A binder for this site on lysozyme from Acetobacter persici has to serve two kinds of chemistry at once. Greasy side chains, which favor being covered, lie among acidic and basic ones, which need either water or a polar partner. The starting design was a 93-residue minibinder that met this surface with its second and third helices.

The target sequence: MVTSVIFNSVEVISDFEGFRSNPYQDVRGIWTVGFGFTEWNGYQVTKTYPKSVSLSDAQQHLQVLADMTAKQIQSMVKIQLNQNQLTALTSFVFNVGQSNFKGSTMLKLLNSGHIQQASAQFLLWDHAGTHVVQGLLCRRRKEQMIFDTPLEN

The starting binder: MTREERLAALRREYEEAFRRQAARFRREAEALVAAGASPAEKEAFLGRVRRYALRANKRYTERIKELGGDPRLAYPVWMLWLDLADELKRFLS

This is the structural model for those sequences.
Amino acid sequence: MVTSVIFNSVEVISDFEGFRSNPYQDVRGIWTVGFGFTEWNGYQVTKTYPKSVSLSDAQQHLQVLADMTAKQIQSMVKIQLNQNQLTALTSFVFNVGQSNFKGSTMLKLLNSGHIQQASAQFLLWDHAGTHVVQGLLCRRRKEQMIFDTPLEN
Amino acid sequence: MTREERLAALRREYEEAFRRQAARFRREAEALVAAGASPAEKEAFLGRVRRYALRANKRYTERIKELGGDPRLAYPVWMLWLDLADELKRFLS
């Protein structure tokens, strides 16, 4: 019986962020488009720029950002990560930011080889403000469970 | 039928599938206790529950997107899986 599930970071992140083709202000008043982008083609998102983005272009942009985030993670994490671990961390870091991850207990635990303790750290990142859709905890639980999913059997 | 009606029907389909599989997991958890399962065996079972929940959620989310729905519509059924995982962990603790 095949028990492996492989998660793709663009799919995971896009499912959490939702897609908006036109600029909107997030809860902090920051101009945003696509899957939570504040920059587009090297320029800051504004009320009038970009006029709109296609789903396809947003997915391509997200892939670039996810790859950059994954490379940043791999530069900081000393242990070898499987694809699901990297995907979960990429979704996490995309959401909380590289600076917060760099200083986190999670990173220290990963680099000390305490993988299960590092996994538990996802659940502690649930108290940034509350956004309308679900809760950060719901996202953290899913990211944790993806992180814990083996690639094989 | 409208997209909204198709999405509602899909949600009912996955809620029913959840109820059926949750019943199976509850029976398996009861059997583990009856057999005097070790902590390691209990943890392996809980891992299987979590992986099943992730696979079911991934499939449901894919189905929602195929109908043109927002993938965040999967959250209520996902919450059912999270509640079940918590329930089974408490039961086996």
């Amino acid at each position: 019986m095949v028990t492996s599930v492989i998660f793709n970071s663009v799919e995971v992140i896009s499912d959490f962020e939702g897609f908006r083709s036109n600029p909107y202000q997030d809860v902090r008043g920051i101009w945003t488009v696509g899957f939570g982008f504040t920059e587009w083609n090297g320029y800051q998102v504004t009320k009038t720029y970009p006029k709109s983005v296609s789903l396809s272009d947003a997915q391509q942009h997200l892939q670039v950002l996810a790859d950059m985030t994954a490379k940043q993670i791999q530069s900081m994490v000393k242990i070898q990560l499987n694809q699901n671990q990297l995907t979960a961390l990429t979704s996490f870091v995309f959401n909380v930011g590289q600076s917060n991850f760099k200083g986190s207990t999670m990173l220290k635990l990963l680099n000390s080889g305490h993988i299960q303790q590092a996994s538990a750290q996802f659940l502690l990142w649930d108290h940034a403000g509350t956004h309308v859709v679900q809760g950060l905890l719901c996202r953290r639980r899913k990211e944790q469970m993806i992180f814990d999913t083996p690639l094989e059997n | 039928m409208t997209r909204e009606e198709r999405l509602a029907a899909l949600r009912r389909e996955y809620e029913e599938a959840f109820r059926r599989q949750a019943a199976r997991f509850r029976r398996e958890a009861e059997a583990l206790v009856a057999a005097g399962a070790s902590p390691a065996e209990k943890e392996a079972f809980l891992g299987r529950v979590r992986r099943y929940a992730l696979r079911a959620n991934k499939r449901y989310t894919e189905r929602i997107k195929e109908l043109g729905g927002d993938p965040r519509l999967a959250y209520p059924v996902w919450m059912l899986w999270l509640d079940l995982a918590d329930e089974l962990k408490r039961f086996l603790s």

All structures and binding outcomes here were computed, with each verdict resting on a prediction of the interface and none on an experiment.

## Variant 1: Moving an acid

E62M/M79D came out ahead of the starting design in the prediction. The binder's E62 had sat near the target's E11, and methionine removed that pairing of like charges without making a steady contact itself. Binder M79 had rested against the target's C138, which D79 only grazed. Elsewhere, the binder's R50 and R51 picked up contacts, while its R55 left the target's V5. Relief of repulsion is a plausible explanation, though neither swap was tested alone. Both were kept.

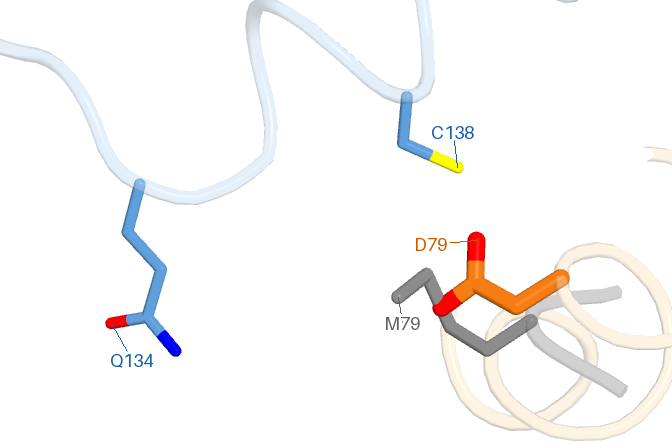
M79D near the target's Q134 and C138, with the old side chain gray, the new one orange and target residues blue. Each close-up shows one of several predicted models, with close polar atoms joined by dashes; the text counts only contacts that most of the models share.

## Variant 2: Three charged side chains

A9R/R19E/M62R was expected to be a weaker binder than variant 1. None of these positions held a steady target contact before or after. The binder's R50 did lose the target's D148, and its K58 lost the target's I6, suggesting an indirect effect. The swaps were dropped.

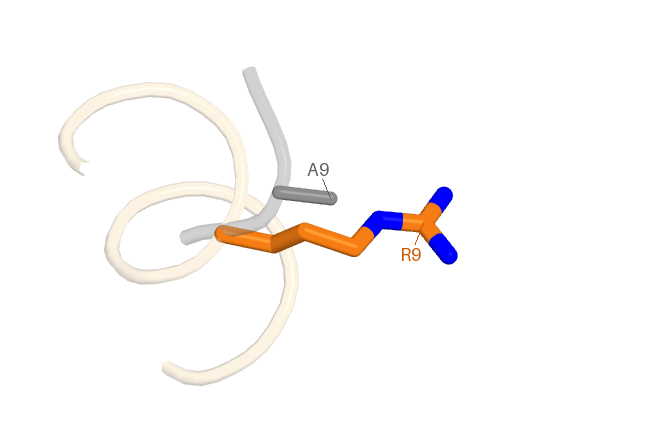
A9R, with no target residue close enough to be drawn.

## Variant 3: Two aromatics and an amide

With R50F/N57F/D86Q, the modelled interface deteriorated sharply, leaving no reliable placement for the binder. In the best design so far, R50 had lain against the target's M145 and D148, N57 had hydrogen-bonded to its K142, and D86 had formed a salt bridge with its R141. Added bulk or the missing charges could each have been responsible.

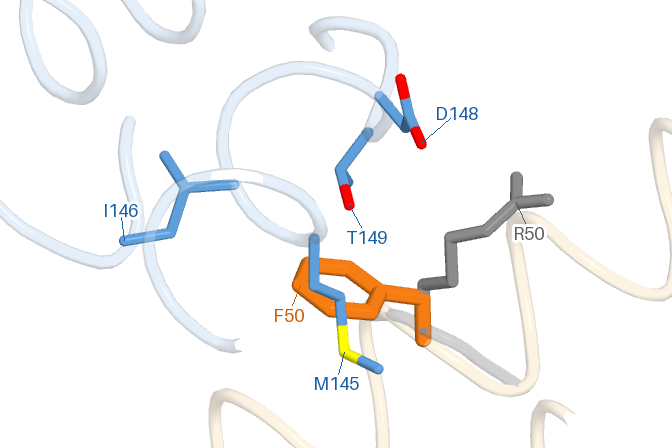
R50F laid onto the earlier design's pose, beside the target's M145, I146, D148 and T149.

## Variant 4: Positions 20 and 71

R20E/P71S fell behind variant 1 in the prediction. Binder position 20 had no steady target contact in either form, and serine at 71 leaned on the target's D15 just as proline had. The contacts did not explain the setback.

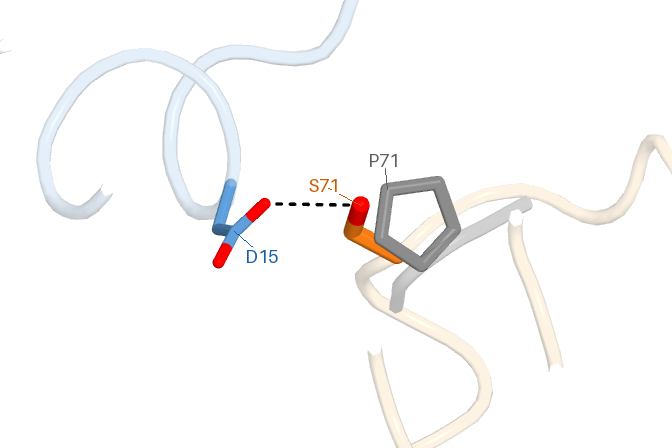
P71S next to the target's D15.

## Variant 5: Along the third helix

I64V/P71S/Y75R was predicted to strengthen binding. This time the binder's S71 added a hydrogen bond to the backbone of the target's D15, something proline cannot donate. R75 kept the old tyrosine's contact with the target's C138 but gave up F16, and position 64 stayed out of the interface. Since P71S had also appeared in variant 4, serine was no guarantee of a gain. All three swaps were carried forward as the best design so far.

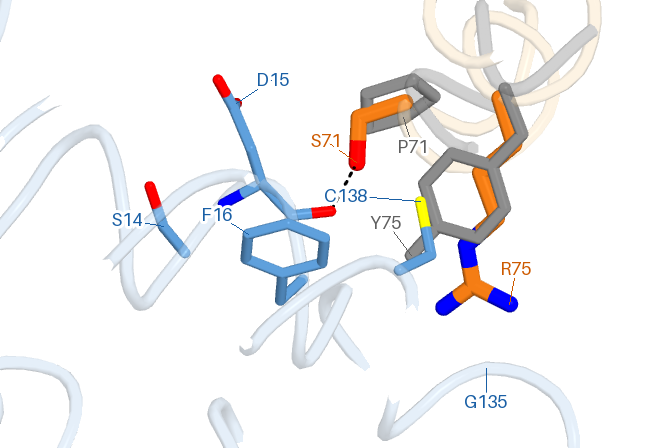
Y75R and P71S among the target's S14, D15, F16, G135 and C138.

## Variant 6: Methionine at 54

L54M alone was expected to make a much weaker binder. On the second helix, L54 had nestled among the target's I6, F7, M145, I146 and T149. Methionine kept these except I6, but the binder shifted, and its R51 lost contact with the target's I6, a hydrogen bond to the P150 backbone and a salt bridge to E152. Both side chains are hydrophobic, so leucine's branched shape probably mattered.

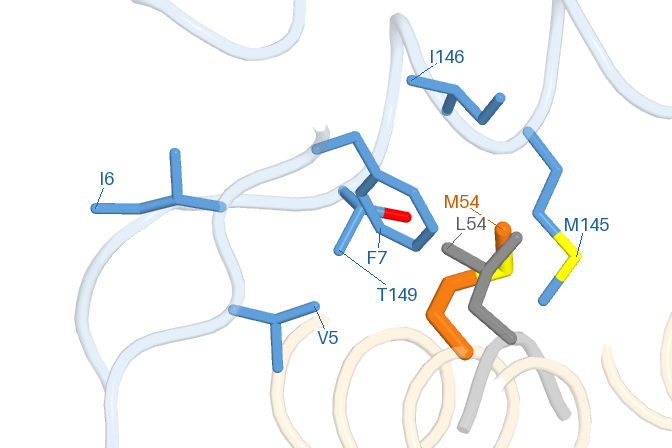
L54M with the target's V5, I6, F7, M145, I146 and T149.

## Variant 7: Positions 53 and 65

A53I/K65Y landed far behind variant 5, and the prediction could not settle on a binding arrangement. The binder's A53 had just brushed the target's M145, while K65 had paired with its D15. Isoleucine may have crowded the interface, and tyrosine could not supply lysine's positive charge, but the two effects were not separated.

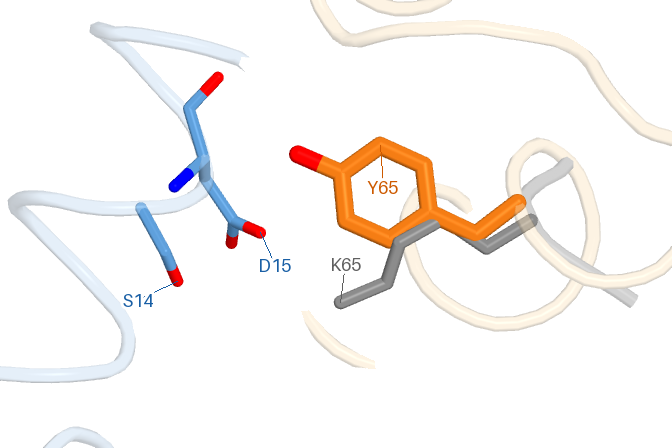
K65Y laid onto the earlier design's pose, near the target's S14 and D15.

## Variant 8: Changing charges on both helices

R50L/R72E/D83N was predicted to weaken binding severely, with no trustworthy model of the complex. Binder R50 had covered the target's M145 and D148, and D83 had made a salt bridge with its R141. R72 had skimmed the target stretch from D15 to G18, where a glutamate might be repelled by D15 and E17. Any of these changes could have contributed.

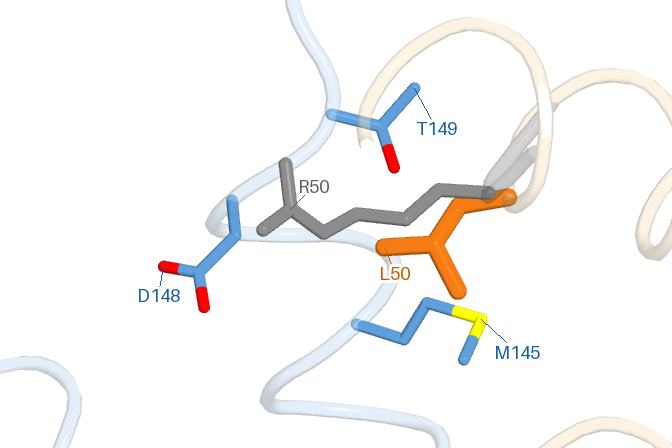
R50L laid onto the earlier design's pose, beside the target's M145, D148 and T149.

## Variant 9: Phenylalanine at 54

The modelled interface deteriorated badly with L54F, and the binder's position became uncertain. As a lone swap, it tied the loss to this residue. A rigid ring probably could not fit where leucine had sat between the target's F7, M145 and I146. Together with L54M, it suggested that being greasy was not enough here.

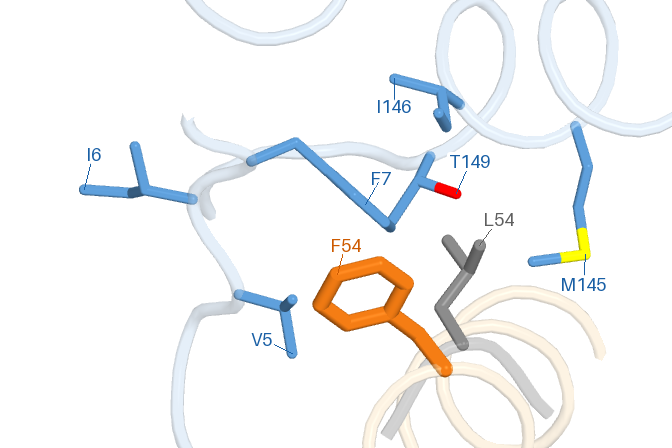
L54F with the target's V5, I6, F7, M145, I146 and T149.

## Variant 10: Replacing two arginines

R55M/R72A came out behind variant 5 in the prediction. The binder's M55 preserved arginine's packing against the target's I6 but lost the salt bridge to E152. A72 gave up a light touch on the target's D15 to G18. Either loss of positive charge near target acids may have been costly.

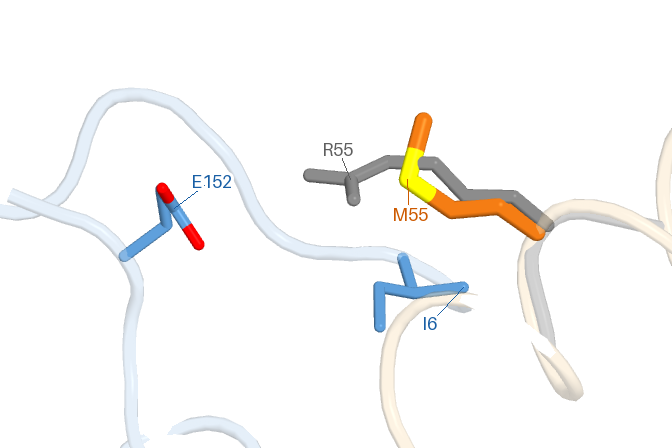
R55M beside the target's I6 and E152.

## Variant 11: Positions 54, 55 and 71

L54Y/R55H/S71R was expected to bind far more weakly, and yielded no dependable pose. It replaced the binder's snug leucine, the arginine paired with the target's E152 and the serine bonded to the target's D15 backbone. Given L54F, the tyrosine ring was a likely culprit, though the other swaps could have added to the damage.

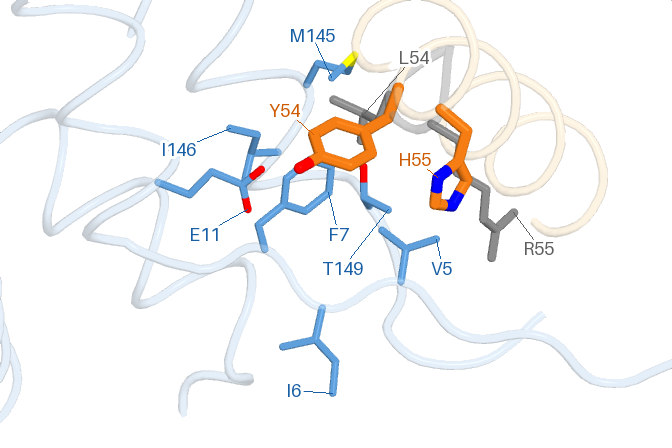
L54Y and R55H near the target's V5, I6, F7, E11, M145, I146 and T149.

## Variant 12: Alanine at 71

S71A left predicted binding essentially unchanged. Alanine still sat against the target's D15 but lacked the hydrogen bond to its backbone. That bond therefore seemed to add little, and was an unlikely explanation for the gain in variant 5. Serine stayed.

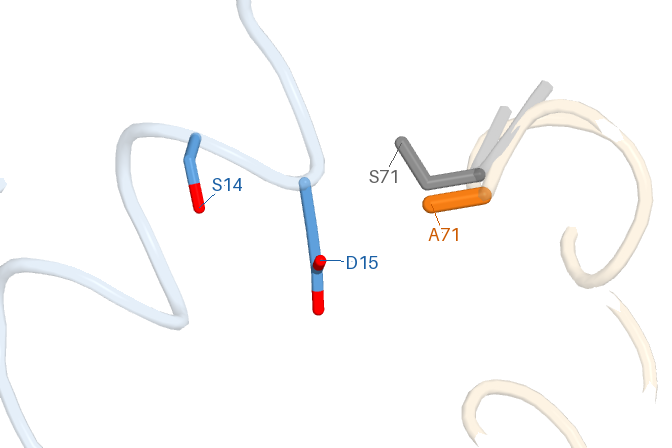
S71A next to the target's S14 and D15.

## Variant 13: Shorter side chains

R51H/R55K/L82A fell a long way behind in the prediction, with no credible docking. Binder R51 had engaged the target's I6, T149, P150 and E152, and R55 had shared I6 and E152. L82 had lain against the target's R141. Shorter side chains may have lacked the reach for these contacts, even though lysine kept its charge.

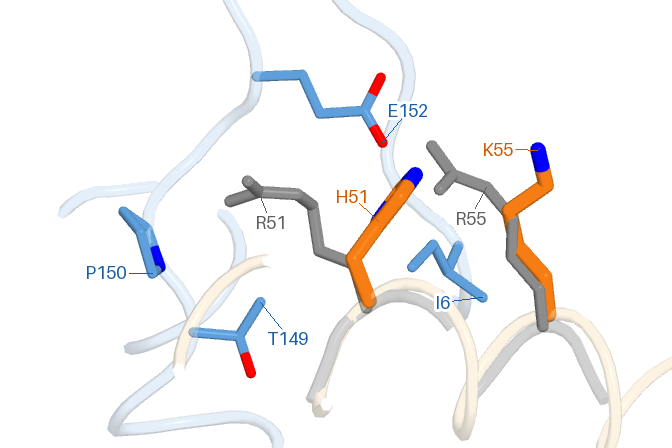
R51H and R55K laid onto the earlier design's pose, near the target's I6, T149, P150 and E152.

## Variant 14: Positions 9, 71 and 79

A9R/S71T/D79E came out about level with variant 5 in the prediction. The binder's T71 reproduced serine's contacts with the target's D15, the longer E79 pressed more closely on the target's C138, and R9 made no steady contact. Binder R51 lost its hydrogen bond to the target's P150 backbone. The swaps were not kept.

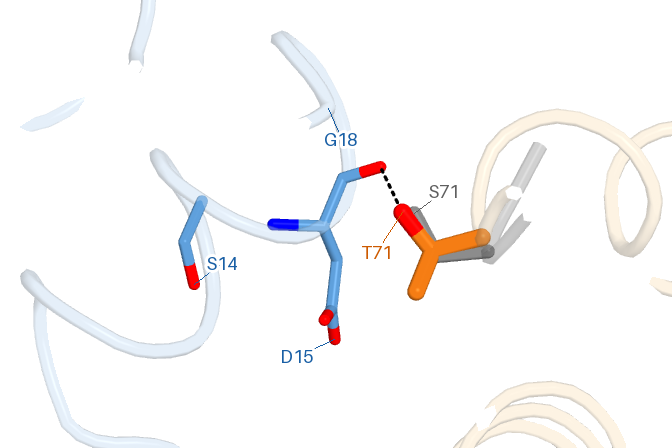
S71T among the target's S14, D15 and G18.

## Variant 15: Isoleucine at 57

N57I improved the modelled interface over variant 5, and it was kept. The binder's asparagine had hydrogen-bonded to the target's K142, whereas isoleucine only lightly touched K142 and F7. Meanwhile, binder W78 gained packing against the target's D15 and F16. The benefit may have come from this neighboring adjustment, and it outweighed the lost hydrogen bond.

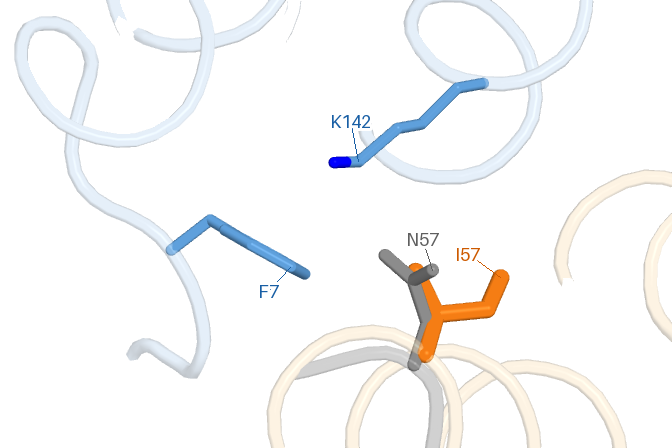
N57I beside the target's F7 and K142.

## What the target wants

Variant 15 was the best design overall, with a confidently modelled interface and much stronger predicted binding than the start. It carried N57I/E62M/I64V/P71S/Y75R/M79D.

The final binder: MTREERLAALRREYEEAFRRQAARFRREAEALVAAGASPAEKEAFLGRVRRYALRAIKRYTMRVKELGGDSRLARPVWDLWLDLADELKRFLS

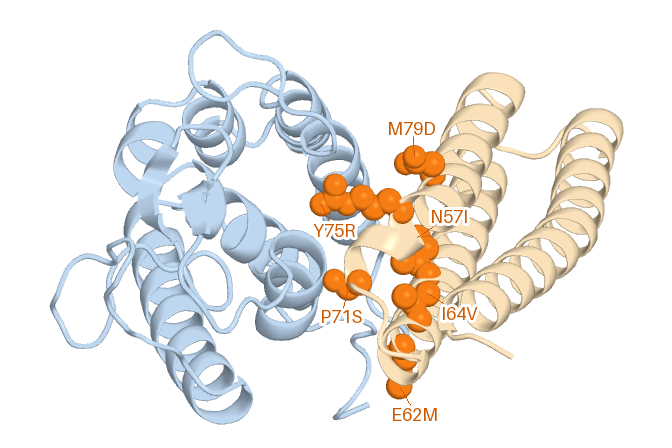
The final complex, with the target pale blue, the binder pale orange and side chains that differ from the start as orange spheres.

The predictions favored, most clearly, leucine at binder position 54, seated among the target's I6, F7, M145, I146 and T149. Methionine and aromatic rings there were changes to avoid. Isoleucine was preferred to asparagine at 57, with W78 covering the target's D15, F16 and C138 and L82 lying on its R141 and M145. Position 71 accepted serine, alanine or threonine.

Around that center, the favored designs matched the target's charges: binder R55 with E152, K58 with E11, K65 with D15, and D83 and D86 with R141. They also kept long arginines at 50 and 51 against the target's C-terminal end, and had no acid at 62 facing its E11. This evidence came from combined swaps or from the modelled contacts alone, so individual contributions remained uncertain. Overall, the predictions favored a closely fitted hydrophobic center ringed by complementary charges.